# Redesigning a nanobody against an archaeal glutaredoxin

The target is a glutaredoxin family protein from a Candidatus Bathyarchaeota archaeon.

Target sequence: METVIVDGTNTKNKVFLYTLSTCGWCKKLRELLSENSVRYEYMELDKATREDQLEAVEELKARKLPVAFPITVINDETVIQGFKKDELVGALGL

Starting nanobody (numbered sequentially, like the target): QVQLQESGGGLVQAGGSLRLSCAASGSSSDDEQDGWYRQAPGKQREFVAISQGGFVITAGSVKGRFTISRDNAKNTVYLQMNSLEPEDTAVYYCNVLVGGEQYWGQGTQVTVSA

This is the structural model for those sequences.
Amino acid sequence: METVIVDGTNTKNKVFLYTLSTCGWCKKLRELLSENSVRYEYMELDKATREDQLEAVEELKARKLPVAFPITVINDETVIQGFKKDELVGALGL
Amino acid sequence: QVQLQESGGGLVQAGGSLRLSCAASGSSSDDEQDGWYRQAPGKQREFVAISQGGFVITAGSVKGRFTISRDNAKNTVYLQMNSLEPEDTAVYYCNVLVGGEQYWGQGTQVTVSA
């Protein structure tokens, strides 16, 4: 699995993102996290292996979510789909 | 605010083809993510295909038979369905994600007879 870790001093939460490299909303999400010094890990699904793409699709299906990005996974349990700034700020305590 | 209207559904024999259209009105974005979903009677809504910026994911059950595309000039998303099977019978819905907002159409019925 190919992912990128973006370091930050705010490690209060484990943050993982499913993204697309061509997605402007995914870029805005990453900017929000970096502006708040949040450490996070992300995958660019359009550059991922077919196995990783299918695994992400199966996770979204299990959660009854549409297949749409970005997806923010917080502490392996909370999932926020799309760039929902107020919800992200609240969930991450920013 | 985006409004979506599906069309192109109908009755078709197995092996046939249909093209579904999803016309979007209101604001549009270069960065929207388009999707098609379907729901058969008594089943949960399931993913069919999505696209964003040339990237496409298609559900395994319809891969090679269904193709999602978009005409930006018409602000319309398409689903080309070839080699239709009775198991493809469902209400088909288009979906668009723009930022944090999800939009759904009302659905169009596709019925595939044996």
């Amino acid at each position: 699995m190919e992912t990128v870790i973006v370091d930050g001093t705010n490690t209060k939460n484990k943050v993982f993102l499913y993204t697309l490299s061509t997605c402007g909303w995914c870029k805005k999400l990453r900017e929000l996290l970096s502006e708040n010094s949040v450490r996070y890990e992300y995958m660019e699904l359009d550059k991922a292996t077919r196995e990783d793409q299918l695994e992400a699709v199966e996770e979204l299906k299990a959660r009854k979510l549409p297949v749409a990005f970005p997806i923010t996974v917080i502490n392996d349990e909370t999932v926020i789909q799309g760039f929902k700034k107020d919800e992200l700020v609240g969930a991450l305590g920013l | 605010q985006v409004q979506l209207q599906e069309s192109g559904g109908g009755l078709v024999q197995a092996g046939g083809s249909l093209r579904l259209s999803c016309a979007a009105s209101g604001s549009s974005s270069d960065d929207e993510q388009d999707g098609w979903y379907r729901q058969a009677p008594g089943k949960q809504r399931e993913f069919v295909a999505i696209s964003q910026g040339g990237f496409v994911i298609t559900a395994g059950s319809v891969k090679g038979r269904f193709t999602i595309s978009r005409d930006n000039a018409k602000n319309t998303v398409y689903l080309q369905m070839n080699s239709l099977e009775p198991e493809d019978t469902a209400v088909y819905y288009c979906n668009v994600l723009v930022g944090g907002e999800q939009y759904w159409g009302q659905g169009t019925q596709v019925t595939v007879s044996a």

Every structure and outcome here is a computed prediction, with no binding measurements behind it.

## Q52L, F55K, I57A and V98L

What happens when CDR2 and CDR3 change together? The binder's Q52 hydrogen-bonds to target T22, and its F55 lies against target L20, D46 and Q53. Binder I57 and V98 only graze the surface.

Result: The variant is predicted to be severely damaging. No reliable binding mode emerges, so blame cannot be assigned.

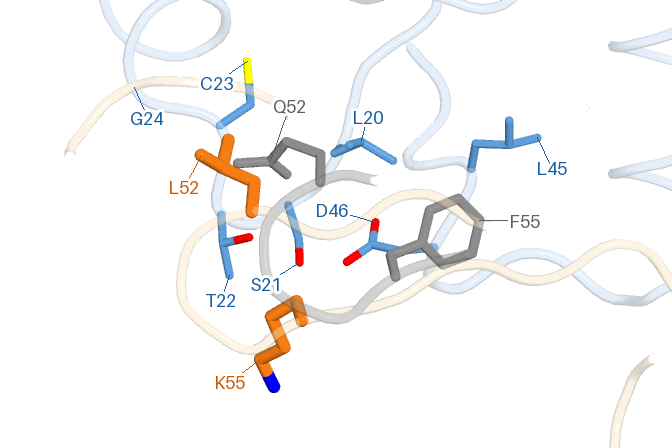
Q52L and F55K near target L20, T22 and D46, with old side chains gray, new ones orange and target residues blue. Dashes in these pictures mark polar contacts in a single prediction; the text goes by what most predictions agree on, which may be fewer bonds.

## D31L and Q52W

Can hydrophobic residues replace hydrogen bonders? In CDR1, D31 bonds to the backbone of target G24 and W25, while Q52 sits against target L20 and C23.

Result: This pair is computed to be highly unfavorable. W52 reaches target V67 and F69, but L31 disengages and binder G99 loses its backbone bond to target F83. The added bulk may not repay the lost polar contacts.

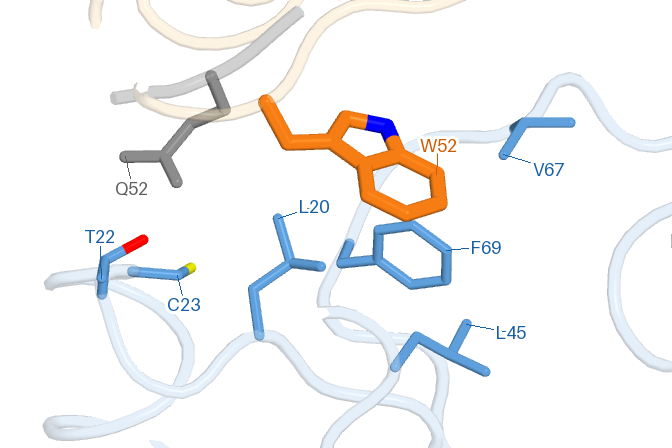
Q52W beside target L20, V67 and F69.

## E32D, Q33V, Q52Y and G99N

How do substitutions across all three loops fare? Binder E32 has no lasting contact, whereas Q33, Q52 and G99 hydrogen-bond to target F69, T22 and F83, respectively.

Result: The variant is predicted to bind far more weakly. Its placement is uncertain, perhaps because several anchors change at once.

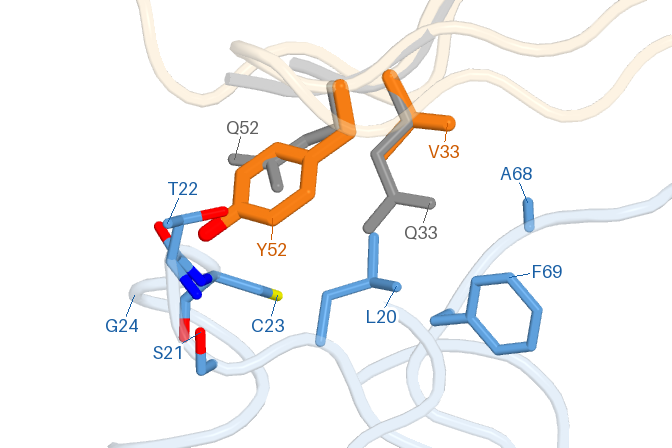
Q52Y and Q33V, overlaid on the baseline pose, near target T22, A68 and F69.

## I57V and G100D

Is there room for an acid in CDR3? Binder G100 skims target G82, F83 and K84, and binder I57 brushes target V57 and V67.

Result: The combination is computed to be unfavorable. D100 meets target K84 without forming a salt bridge, and the binder's V57 remains loosely engaged. Binder Q102 loses its hydrogen bond to target Q81, which may contribute.

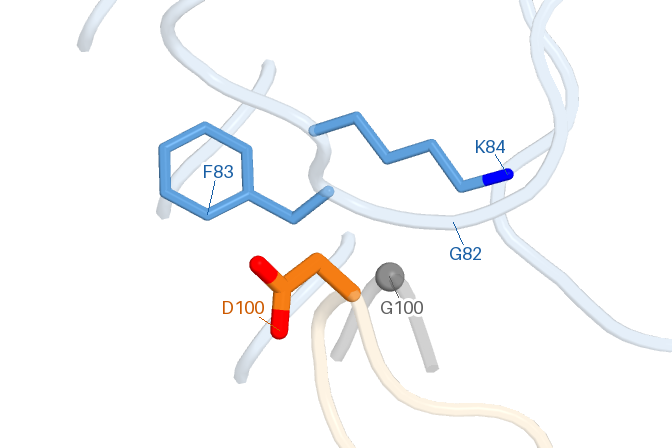
G100D beside target G82, F83 and K84.

## Q52L and L97T

What if one site becomes greasier and another more polar? Binder Q52 bonds to target T22, and L97 in CDR3 rests on target A68.

Result: This variant is predicted to bind more weakly. L52 still meets target L20 and C23, and T97 keeps A68. Leucine's side chain cannot hydrogen-bond, and losing the T22 bonds, along with binder G99's bond to target F83, plausibly explains the drop.

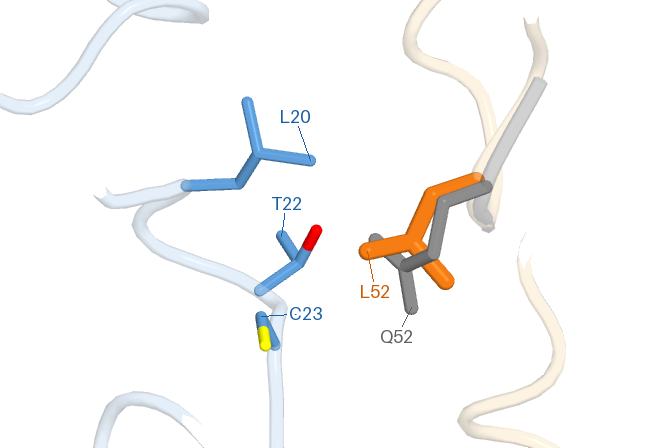
Q52L beside target L20, T22 and C23.

## Q33I and Q52N

Are these glutamines replaceable? Binder Q33 lies against target A68 and F69 and bonds to the F69 backbone, while Q52 bonds to target T22.

Result: The substitutions are predicted to be very damaging, with no dependable pose. Isoleucine lacks an amide and asparagine has less reach, either of which could matter.

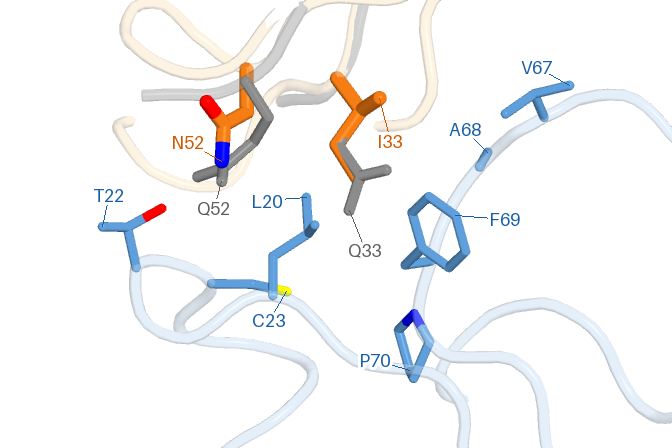
Q33I and Q52N, overlaid on the baseline pose, near target T22, A68 and F69.

## Q33E and T58Y

Can an acid stand in for an amide? Binder Q33 bonds to the backbone of target F69, while T58 in CDR2 makes no consistent contact.

Result: The pair is computed to be strongly unfavorable, and the model cannot place it confidently. Glutamate has glutamine's shape but cannot donate a side-chain hydrogen bond, a plausible cause, though Y58 may share responsibility.

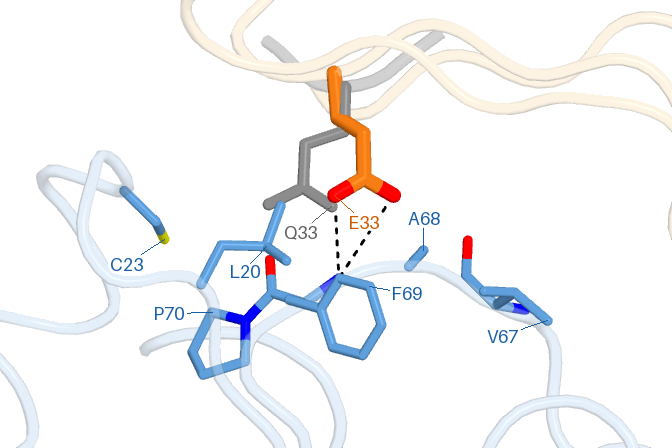
Q33E near target V67, A68 and F69.

## Q52Y and G100L

Would larger side chains suit both sites? Binder Q52 contacts target L20, T22 and C23, while G100 hardly reaches target G82 through K84.

Result: The variant is predicted to be damaging. Y52 keeps a bond to the target's T22 backbone, and L100 settles against target W25 and F83. Binder Q33 leaves target A68 and G99 loses its F83 bond, possibly offsetting the new packing.

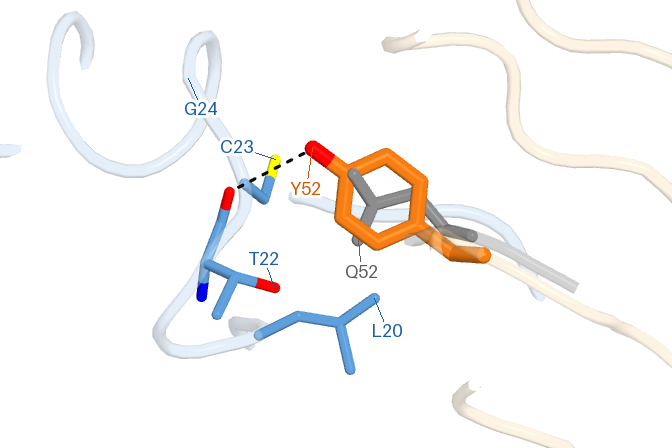
Q52Y beside target L20, T22 and C23.

## F55V and G99K

What follows from shrinking one residue and enlarging another? Binder F55 covers target L20, D46 and Q53, and G99 pairs backbone to backbone with target F83.

Result: Binding is predicted to be much weaker. V55 no longer reaches target Q53, K99 finds no stable partner, and binder Q33 stops packing against target F69. The loss seems spread across the interface.

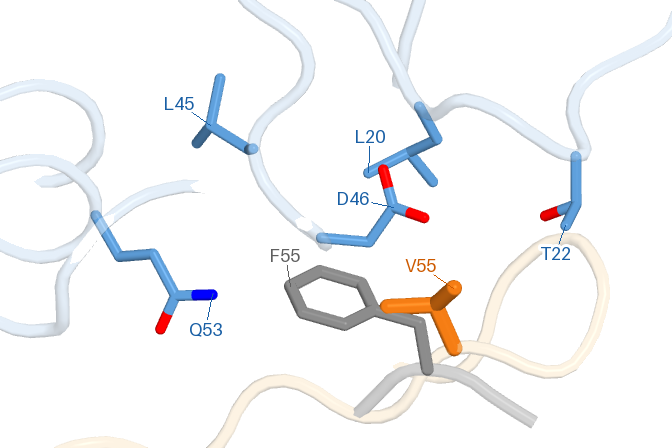
F55V near target L20, D46 and Q53.

## I50L, G53R, F55W and G99S

Can CDR2 take more bulk? Binder I50 touches target V67, G53 grazes target T22, F55 covers target L20, and G99 bonds to target F83.

Result: These substitutions are predicted to be tolerated, with no clear gain, so the baseline stays. L50 shifts to target F69 and W55 adds target L45, while R53 and S99 contribute little contact. New packing may balance the lost F83 bond.

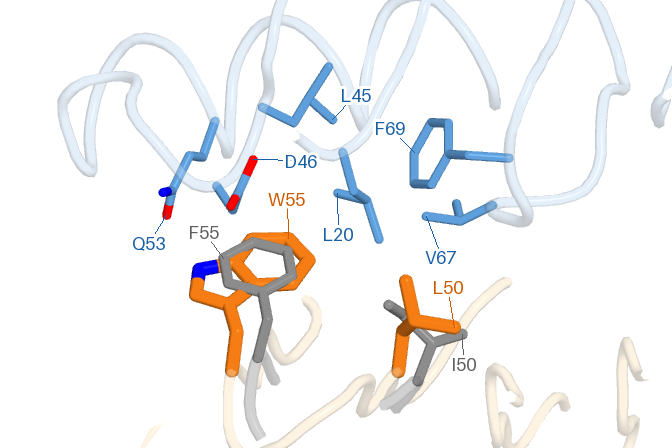
F55W and I50L among target L20, L45 and F69.

## I50F, F55N, G99L and Q102S

Can the aromatic ring move? Binder I50 contacts target V67, and F55 contacts target L20, D46 and Q53. Binder G99 and Q102 bond to target F83 and Q81.

Result: The variant is computed to be about neutral and is not kept. F50 spans target L20, V67 and F69, N55 bonds to target T22, and L99 meets target W25. These gains may compensate for the lost CDR3 bonds.

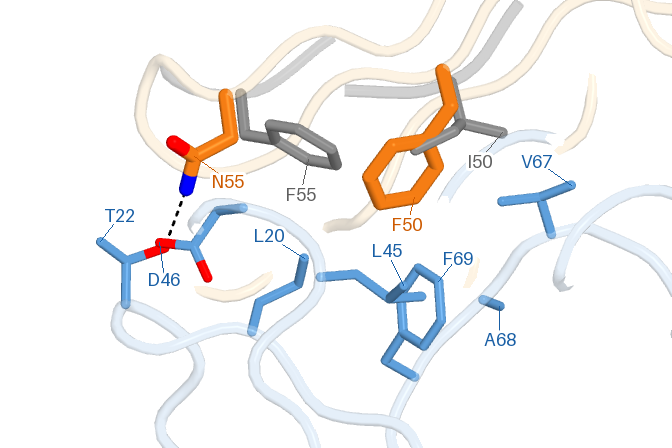
F55N and I50F near target L20, T22 and F69.

## G53H and F55L

What about a ring at position 53 and none at 55? Binder G53 scarcely touches target T22, while F55 lies across target L20, D46 and Q53.

Result: The pair is predicted to be advantageous and becomes the baseline. The pose shifts, with H53 against target L20 and C23, and L55 adding target L45 and F69. Binder Q33 now bonds to the target's V67 backbone, and Q52 takes over F69. Fuller coverage of this hydrophobic patch probably helps.

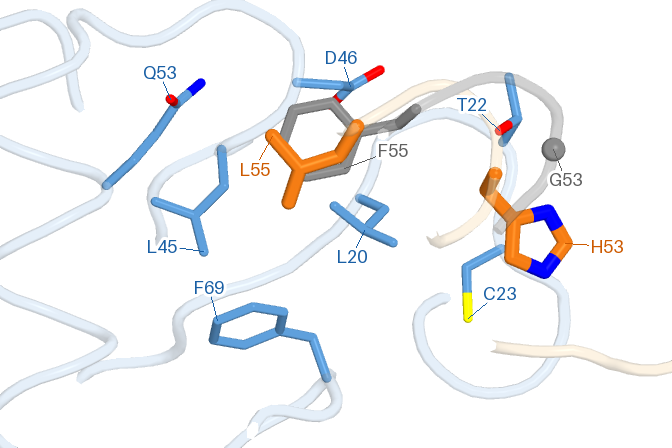
F55L and G53H among target L20, C23, L45 and F69.

## I57N and N95Q

Do amides fit here? Binder I57 now rests against target Q53 and V57, and N95 in CDR3 lightly touches target P66.

Result: The variant is predicted to be severely damaging, with no trustworthy pose. Asparagine may suit the nonpolar contact poorly, although N95Q cannot be excluded.

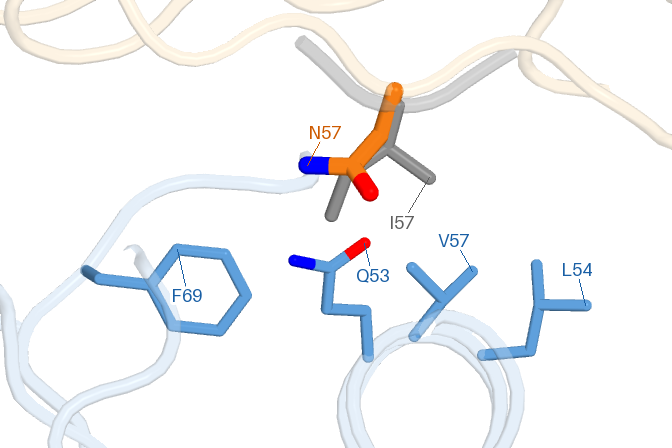
I57N, overlaid on the baseline pose, near target Q53, L54 and V57.

## L55I, L97F, G99N and G100N

What does a bulkier CDR3 do? Binder L97 only brushes target A68, and G99 and G100 have no persistent contacts. L55 spans the patch around target L20 and L45.

Result: This set is computed to be favorable and is carried forward. In a shifted pose, F97 lies across target A68, Q81 and G82. N100 nestles against target W25, G82 and F83 and bonds to the F83 backbone, while binder Q33 regains its F69 bond. I55 covers less and N99 little, so positions 97 and 100 are the likeliest contributors.

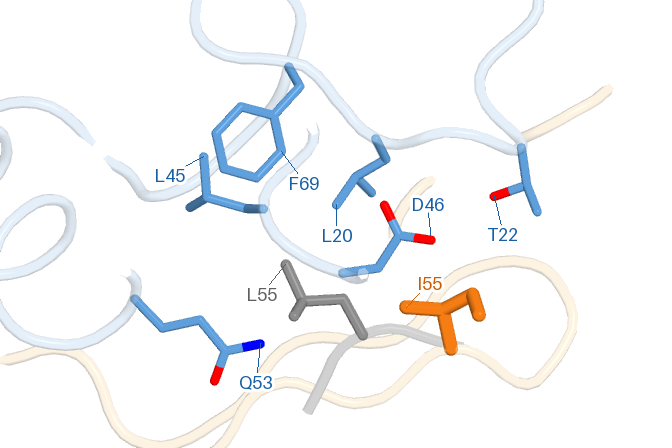
L55I near target L20, T22 and D46.

## D31Q, Q33W, Q52T and N100I

How does this baseline respond to different polar groups and added bulk? Binder D31 and Q52 make only glancing contacts, while Q33 and N100 bond to the backbone of target F69 and F83.

Result: The variant is predicted to bind far more weakly and has no settled pose. Removing the amides at 33 and 100 is a plausible cause.

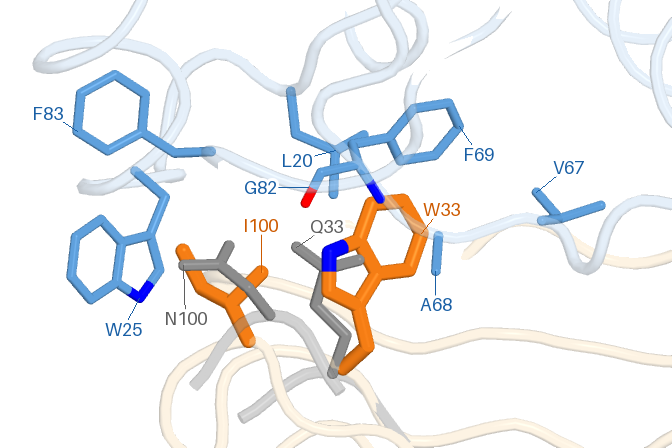
Q33W and N100I, overlaid on the baseline pose, near target W25, F69 and F83.

## D31T, I57V, T58K and N99K

Are added lysines welcome? Binder D31 and N99 skim target G24 and W25, I57 touches target L45, and T58's backbone bonds to target R50.

Result: The combination is computed to be highly unfavorable. K58 might repel target R50, but without a credible pose that remains speculation.

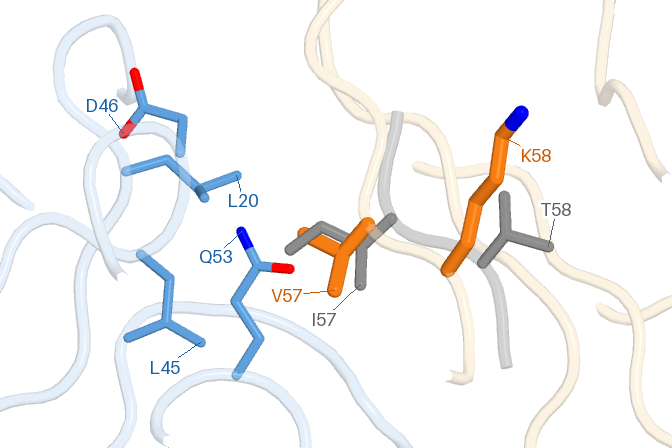
I57V and T58K near target L45, D46 and Q53.

## I55N, I57V, F97L and N100Q

How much do size and polarity matter here? Binder I55 touches target T22 and D46, I57 touches target L45, F97 covers target A68, Q81 and G82, and N100 bonds to target F83.

Result: These substitutions are predicted to be very damaging. Q100 preserves the asparagine's contacts and binder V57 keeps target L45. However, N55 loses T22 and L97 merely grazes target A68 and F69, which points toward lost packing.

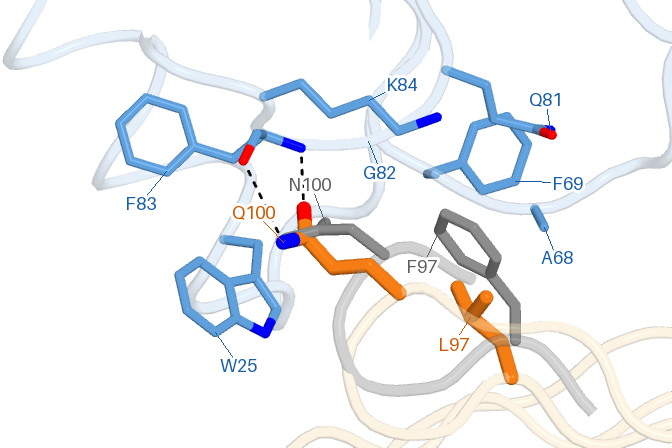
N100Q and F97L near target A68, Q81 and F83.

## Q52F and A59D

Can two loosely engaged CDR2 positions take a ring and an acid? Binder Q52 now only skims target L20, T22 and C23, and A59 brushes target R50.

Result: The variant is predicted to bind more tightly and becomes the baseline. F52 sits against target L20, T22 and C23, and binder H53 gains a bond to T22. D59 forms a salt bridge with target K61, despite the like-charged E58 nearby. Unlike in the starting pose, Q52 had little to lose, which may explain why a ring now fits, though D59 could account for the gain.

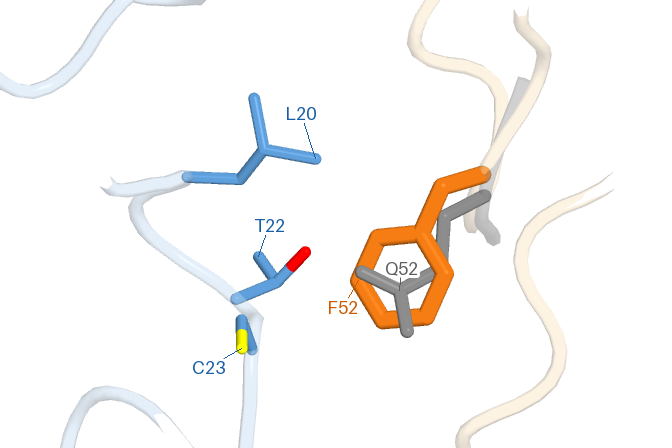
Q52F beside target L20, T22 and C23.

## The resulting design

The best design carries Q52F, G53H, F55I, A59D, L97F, G99N and G100N. It has a confidently modelled interface and is predicted to bind much more tightly than the start.

Final sequence: QVQLQESGGGLVQAGGSLRLSCAASGSSSDDEQDGWYRQAPGKQREFVAISFHGIVITDGSVKGRFTISRDNAKNTVYLQMNSLEPEDTAVYYCNVFVNNEQYWGQGTQVTVSA

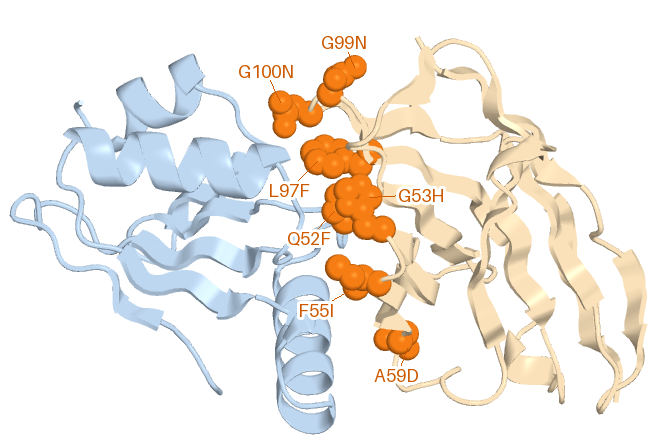
The final complex, with the target pale blue, the binder pale orange and side chains that differ from the start as orange spheres.

## What this target wants

The predictions favor hydrophobic coverage of target L20, C23 and L45, supplied by binder F52, I55 and I57, with H53 bonding to target T22. In CDR3, they favor an aromatic at 97 over target A68, Q81 and G82, and an amide at 100 to engage the F83 backbone. An acid at binder 59 can pair with target K61.

They also favor keeping binder Q33 against target F69, D31 against target W25, and Y37, F47, I50 and Q102 around target P66 and V67.

The changes to avoid are replacing Q33, shrinking binder I57, and giving up hydrogen bonds without compensating contacts. Every variant altering position 33 or 57 is predicted to be worse, but each carries other substitutions, so these lessons remain inferences.